Engineer: The target is the protein component of bacterial ribonuclease P: MLKKQHRITSEKDFKRIYQKGKFFNIDGINIRFMPNRLSYSRVAIVVLKKGTKKAVKRNKVKRQVREIIRLMFLKIKPRFDIVITVKIDLSSKKYQEIEKSLLEGLKRIRLIDDEKNRNNIN

The starting binder is a nanobody: QVQLVESGGGLVQAGGSLRLSCAASGFTSSNDFTYWYRQAPGKEREWVAAIWYDGSLTEYADSVKGRFTISRDNAKNTVYLQMNSLKPEDTAVYYCYVYVGSEYWGQGTQVTVSA

The two are predicted to dock like this:
Amino acid sequence: MLKKQHRITSEKDFKRIYQKGKFFNIDGINIRFMPNRLSYSRVAIVVLKKGTKKAVKRNKVKRQVREIIRLMFLKIKPRFDIVITVKIDLSSKKYQEIEKSLLEGLKRIRLIDDEKNRNNIN
Amino acid sequence: QVQLVESGGGLVQAGGSLRLSCAASGFTSSNDFTYWYRQAPGKEREWVAAIWYDGSLTEYADSVKGRFTISRDNAKNTVYLQMNSLKPEDTAVYYCYVYVGSEYWGQGTQVTVSA
């Protein structure tokens, strides 16, 4: 579970991120992000009711995504606010499949370093 | 090795302007925010502005909005901070910062705004 300071809880911050943030979609997951003024990153996880009708299923997916992010948090670049929105029903997916999607997405938006994306240094 | 070198600081009268530069070496800025911070005597280092590596997203502290503009020239691997309408309260050492595998700070450049 992420520490309290690493969670986005303010409605003002959510509005700022949704209005101004950049985003990337992967495997039914939207990753929205922007810099913050803190020394650390913050993450929020949202599972849309439109995509996952049953509350039990939404809670399962939310717990899985929360744990995946917690375990990779030290690899995530600091000073970003990040909103992860699950848009489709992922409740039948294996944890490892969701983990792969999140890791790939975070690497694609360069919030986690990917050695293939580094420029050469002479 | 990653290095950041700030320049462009100096003494200026209130209302004046300065342009700071942050020249990066040892990496090409990609997938990063470059930040400007400042630290006044006796105070904690505070965030001033940030720019995304492609220039598409900028953010400013409330105290500098409308007066400071952050920009970048990726061909020179350099980030700029244009500071207009300077106030004595802007007096500080200005640092640039990136996170590329770990955090890196420049040495800082002094800005002094006289009344």

How does it sit?

Analyst: With each chain numbered sequentially, binder Y35, Y37 and Y97 gather around target R79. CDR2 lies against target K20, K22 and the F33 to P35 strand, while CDR1 and CDR3 reach target loop residues K77, R110 and D113. All structures and binding outcomes here are predictions, with no measurements behind them. This design is our reference until a variant beats it.

Engineer: Would T28S+D32E+W52I leave it binding any differently?

Analyst: Yes, it is predicted to bind far more strongly. In CDR2, the smaller I52 trades target F80 for P35, while binder F33 leaves target P35 and gains K77, R110 and L111. In CDR1, E32 drops the salt bridge to target K77, and S28 makes no lasting contact. Removing tryptophan's bulk may let the interface resettle, but no swap is isolated. All three carry forward.

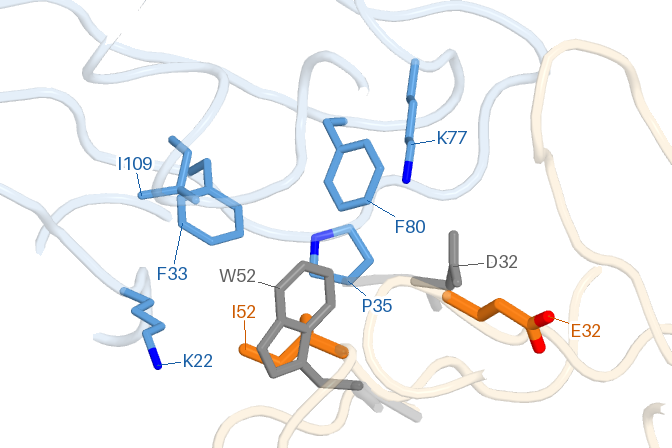
W52I and D32E, with old side chains gray, new ones orange, and target residues including K22, P35 and K77 blue. The close-ups each come from a single predicted structure, whose polar contacts are dashed; the description keeps to bonds found in a majority of the models.

Engineer: Does N31R+G101L+S102R outperform the new reference?

Analyst: Yes, it does in predicted binding. In CDR3, L101 replaces a glancing contact with a backbone hydrogen bond to target D113 and packing against D113 and R118. R31 loses asparagine's hydrogen bonds and rests against the like-charged target R110, while R102 finds no partner. Leucine's packing is a plausible cause, though unproven. All three join the reference.

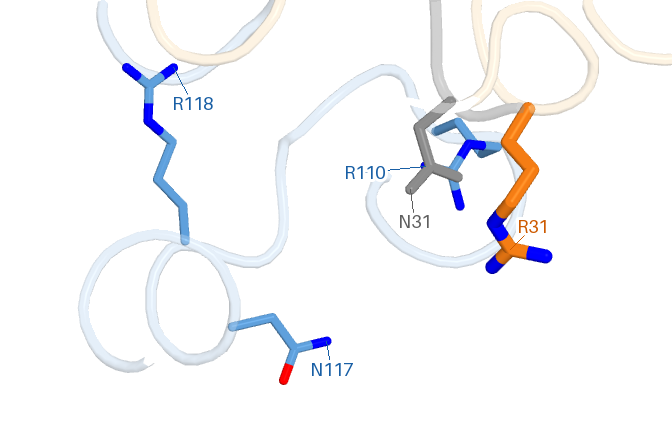
N31R beside target R110, N117 and R118.

Engineer: True or false: R31D+E32Y+L101G would cost some binding.

Analyst: True, predicted binding falls. D31 forms a salt bridge with target R110, but Y32 loses the one E32 now makes with target K77, and G101 gives up leucine's hold on target D113 and R118. The new charge pair apparently cannot cover those losses.

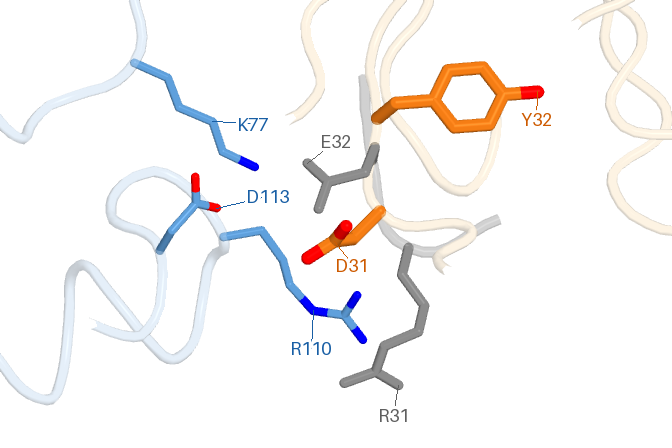
R31D and E32Y beside target K77, R110 and D113.

Engineer: Would E32P+Y35K+Y99R change the binding?

Analyst: Yes, it is predicted to be far weaker, with no reliable placement on the target. The original residues engage target P35, K77, P78 and R79. Adding positive charges near that basic loop may cause repulsion, and proline may distort CDR1.

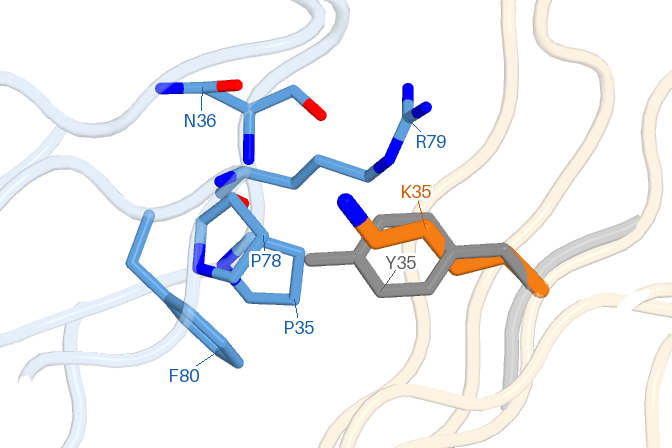
Y35K laid onto the earlier design's pose, near target P35, P78 and R79.

Engineer: Does L101F alone outperform the reference?

Analyst: Yes, its modelled binding is stronger. F101 keeps the backbone hydrogen bond to target D113 and the packing on D113 and R118, and extends to D114 and E115. The broad ring seems to cover this loop better than leucine does. F101 enters the reference.

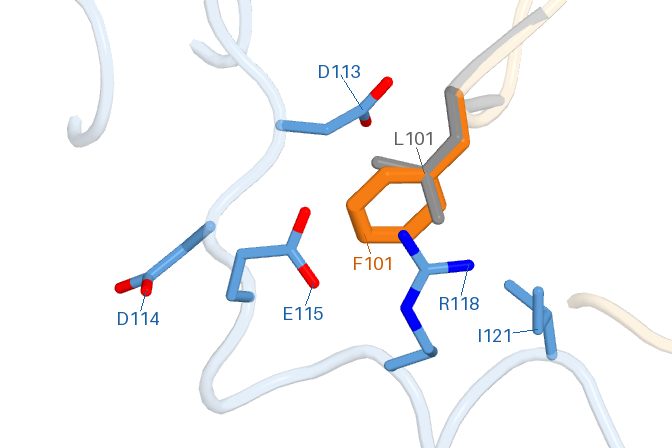
L101F beside target D113, D114, E115 and R118.

Engineer: True or false: T34M+Y53W+F101G would cost binding.

Analyst: True, and the predicted loss is large. G101 keeps the backbone bond but none of the ring's packing. In CDR2, W53 retains tyrosine's contacts with target F33, I109 and R110 but loses K22. M34, like threonine, has no stable target contact. Any of the three could contribute.

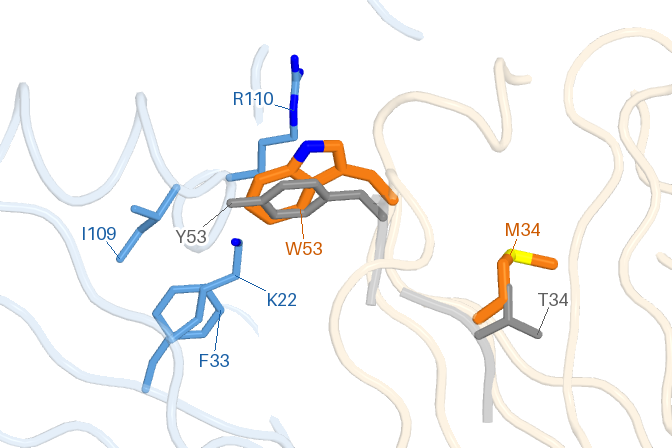
Y53W and T34M, with target K22, F33, I109 and R110.

Engineer: Would T34V by itself make a difference?

Analyst: Yes, binding is expected to weaken. Neither side chain at this CDR1 position steadily touches the target. Elsewhere, binder D54 loses its salt bridge to target K22, while binder Y53 and L57 gain contacts. Threonine's hydroxyl may support the loop's shape, but the contacts do not settle it.

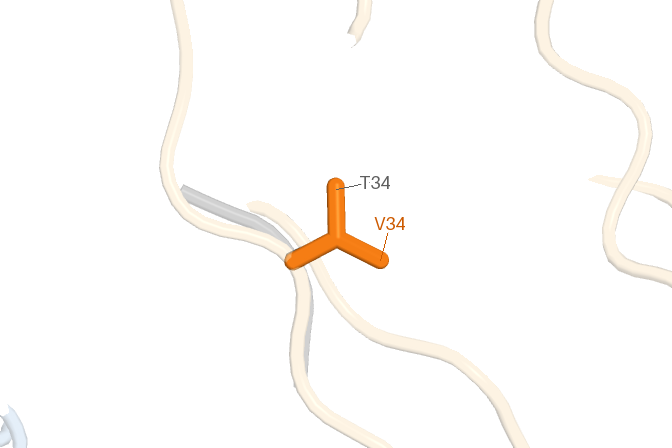
T34V, with no target residue close enough to draw.

Engineer: Does L57F outperform the reference?

Analyst: No, its computed binding falls far short. This CDR2 residue still meets target M34 and P35 but loses K20, and the bridge from binder D54 to target K22 disappears. The rigid ring may be too bulky to sit as leucine does.

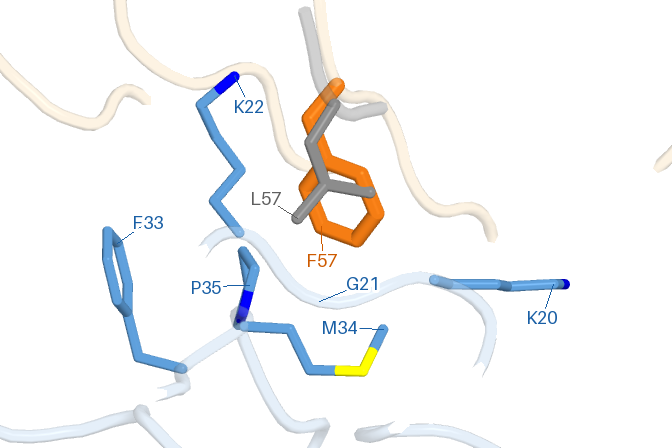
L57F beside target K20, K22, M34 and P35.

Engineer: True or false: F33L+Y97G+F101H would cost binding.

Analyst: True, by a wide predicted margin. L33 keeps target F80 but shifts from target F33, K77, R110 and L111 toward P35 and R79. G97 loses tyrosine's hydrogen bond and packing with target R79, and H101 only grazes target D113. With three aromatic sites altered together, the blame cannot be divided.

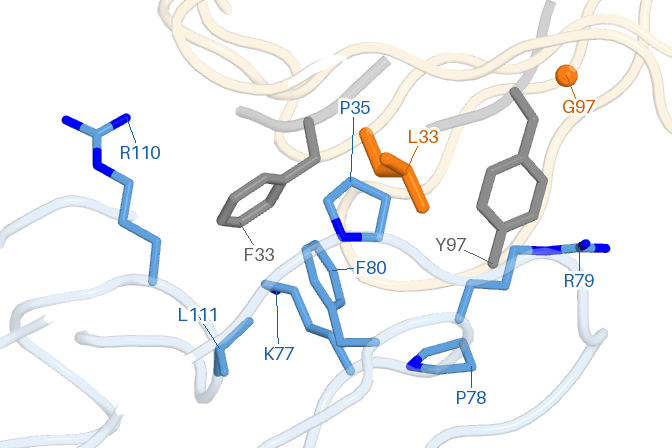
F33L and Y97G near target P35, R79, F80 and R110.

Engineer: Would F101Y bind any differently?

Analyst: No, predicted binding is essentially unchanged. Y101 keeps phenylalanine's contacts, reaches target I121, and hydrogen bonds to the backbone of target D114 and R118. Those bonds may only repay the cost of stripping water from the hydroxyl. F101 stays.

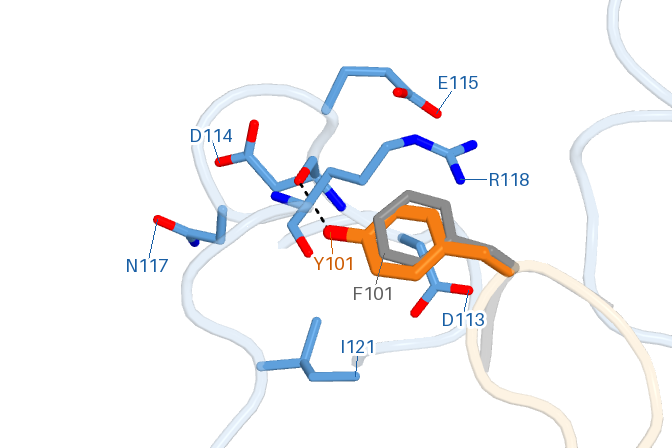
F101Y beside target D113, D114, R118 and I121.

Engineer: Does Y53D outperform the reference?

Analyst: No, it is predicted to underperform. D53 forms a salt bridge with target K22, but binder D54 loses its own, so the bridge merely moves. Tyrosine's packing against target K22, F33, I109 and R110 is gone, which probably explains the decline.

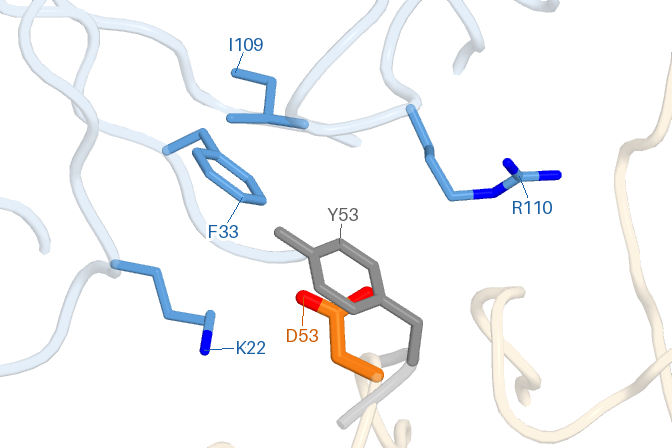
Y53D beside target K22, F33, I109 and R110.

Engineer: True or false: R31F+Y99A+F101Y would cost binding.

Analyst: True, predicted binding drops sharply, and the pose is too uncertain to read. In the reference, R31 now makes a backbone hydrogen bond to target R110, and Y99 lies against target K77 and P78. Since F101Y alone is neutral, suspicion falls on the other two swaps.

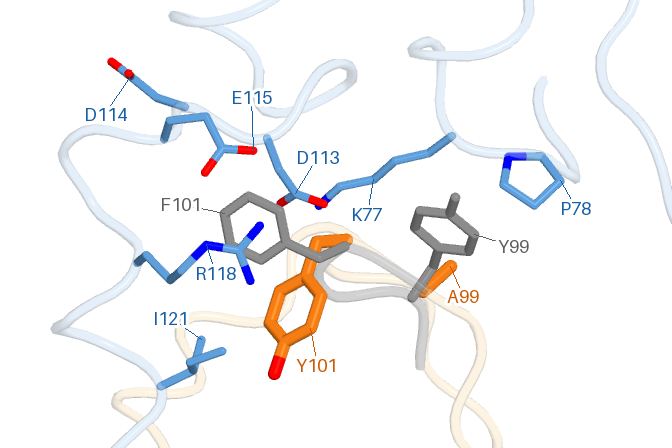
F101Y and Y99A laid onto the earlier design's pose, near target K77, P78 and D113.

Engineer: Would E32D+Y53R+E103K alter the binding?

Analyst: Yes, it is computed to be much weaker, with no dependable pose. In the reference, E32 pairs with target K77 and R110, and E103 in CDR3 with target R79. K103 reverses a complementary charge, R53 adds a positive one near target K22 and R110, and D32 shortens the reach. Repulsion is a reasonable guess.

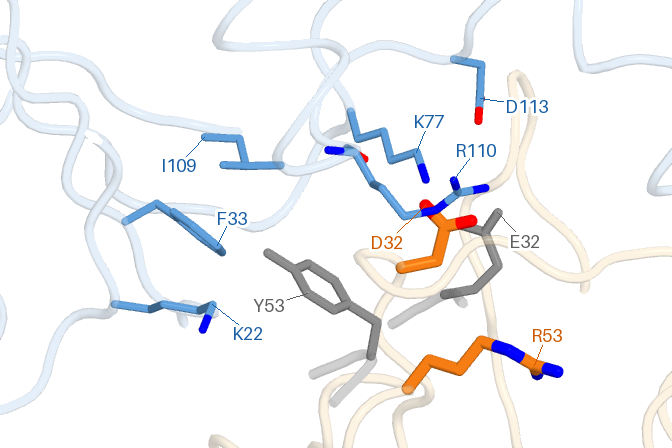
E32D and Y53R laid onto the earlier design's pose, near target K22, K77 and R110.

Engineer: Does R31L+F33D+V100I outperform the reference?

Analyst: No, its modelled binding is weaker. Of binder F33's broad contacts, D33 keeps only target F80, and L31 just brushes target R110. I100 gains target I121, apparently too little to offset what CDR1 gives up.

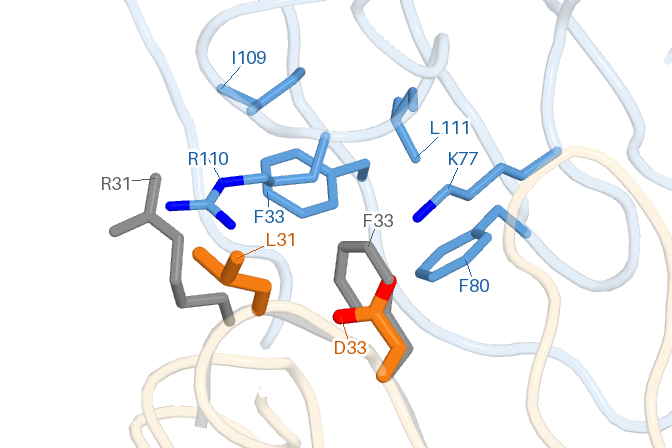
F33D and R31L near target F33, K77, F80 and R110.

Engineer: True or false: R31S+E32D+F101G would cost binding.

Analyst: True, a large loss is predicted. S31 hardly reaches target R110, D32 bridges to target K77 but no longer R110, and G101 keeps only its backbone bond. Each side chain shrinks, and the thinner contact likely adds up.

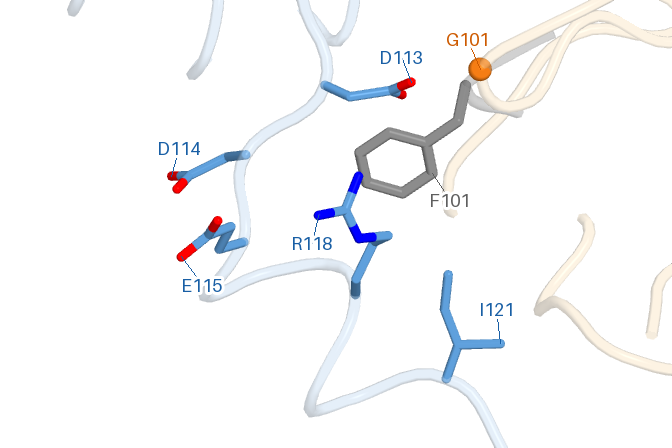
F101G beside target D113, D114, E115 and R118.

Engineer: Would F33I+L57I+Y99H bind any differently?

Analyst: Yes, far more weakly in the prediction, which offers no trustworthy pose. Isoleucine branches near the backbone and may fit poorly where binder F33 meets target F80 or binder L57 meets target M34. Histidine offers target K77 and P78 a smaller ring than Y99 does. The cause remains unresolved.

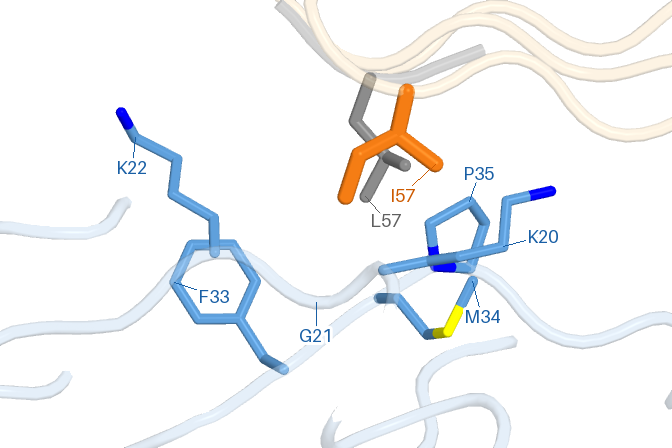
L57I near target K20, M34 and P35.

Engineer: Does R31N+T34V+F101G outperform the reference?

Analyst: No, its predicted binding is much poorer. N31 hydrogen bonds to target R110 and N117, but arginine's packing and the F101 ring are gone, as is binder E32's bridge to target R110. V34 still lacks a target partner and is unfavorable even alone.

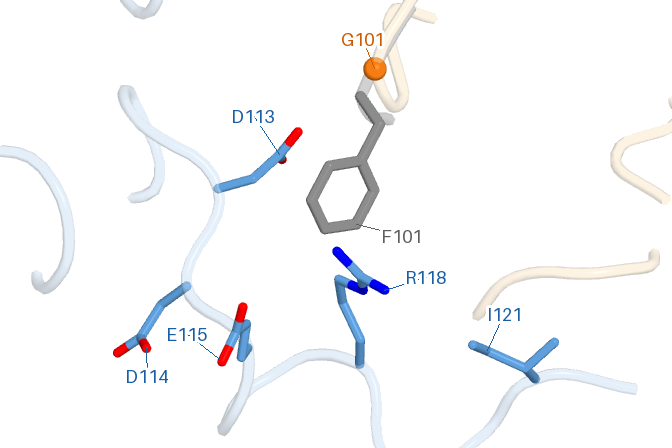
F101G with target D113, E115, R118 and I121.

Engineer: True or false: G26N+E32L+D54L would cost binding.

Analyst: True, the computed loss is large. The leucines cannot replace the acids' salt bridges to target K77, R110 and K22, and find no steady packing instead. Position 26 in CDR1 only skims the target's tail either way, so the lost charges are the likelier cause.

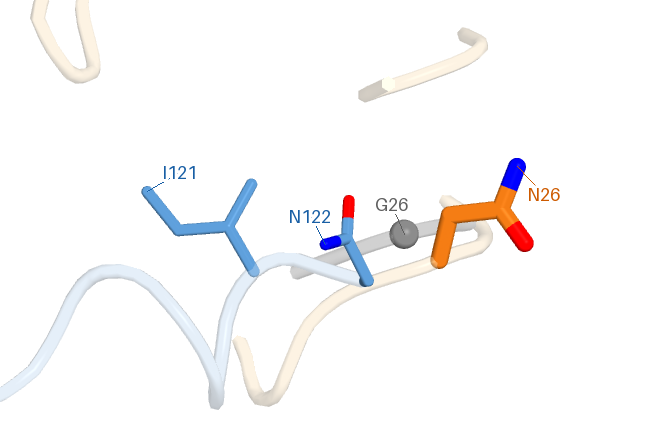
G26N beside target I121 and N122.

Engineer: Would Y97R change the binding?

Analyst: Yes, it is predicted to be far weaker. Y97 hydrogen bonds to and rests against target R79, whereas R97 holds nothing on the target, probably because the like charges repel. Contacts shift elsewhere too, with binder R31 losing its backbone bond to target R110.

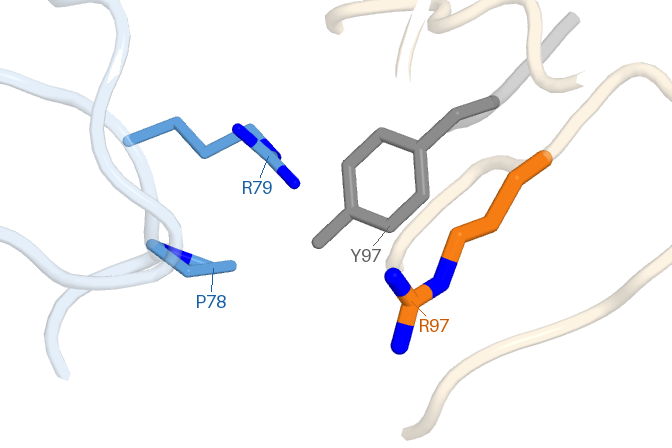
Y97R beside target P78 and R79.

Engineer: Which design comes out best?

Analyst: The reference from round five, carrying T28S+N31R+D32E+W52I+G101F+S102R. It has a confidently modelled interface and is predicted to bind far better than the start: QVQLVESGGGLVQAGGSLRLSCAASGFSSSREFTYWYRQAPGKEREWVAAIIYDGSLTEYADSVKGRFTISRDNAKNTVYLQMNSLKPEDTAVYYCYVYVFREYWGQGTQVTVSA

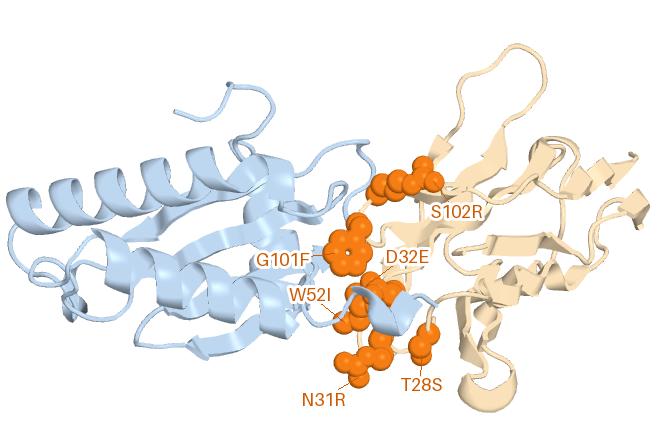
The whole final complex, with the target pale blue, the binder pale orange, and side chains that differ from the start as orange spheres.

Engineer: What does this target want from a binder?

Analyst: The predictions favor acids and aromatic rings against its largely basic surface. Binder E32 pairs with target K77 and R110, and binder D54, E59 and E103 with target K22, K20 and R79 respectively. Binder Y35, Y37 and Y97 surround target R79, while binder F33, Y53 and Y99 supply broad packing. Position 101 favors phenylalanine or tyrosine against the target's D113 to R118 loop, and medium aliphatic side chains appear to suit binder 52 and 57.

Single swaps support the choices at binder 34, 53, 57, 97 and 101, while the rest lean on combined swaps or contacts alone. The predictions discourage positive charge facing target R79, removing the acids, trading rings for small side chains, phenylalanine at 57, and replacing binder T34, even though it has no steady contact with the target.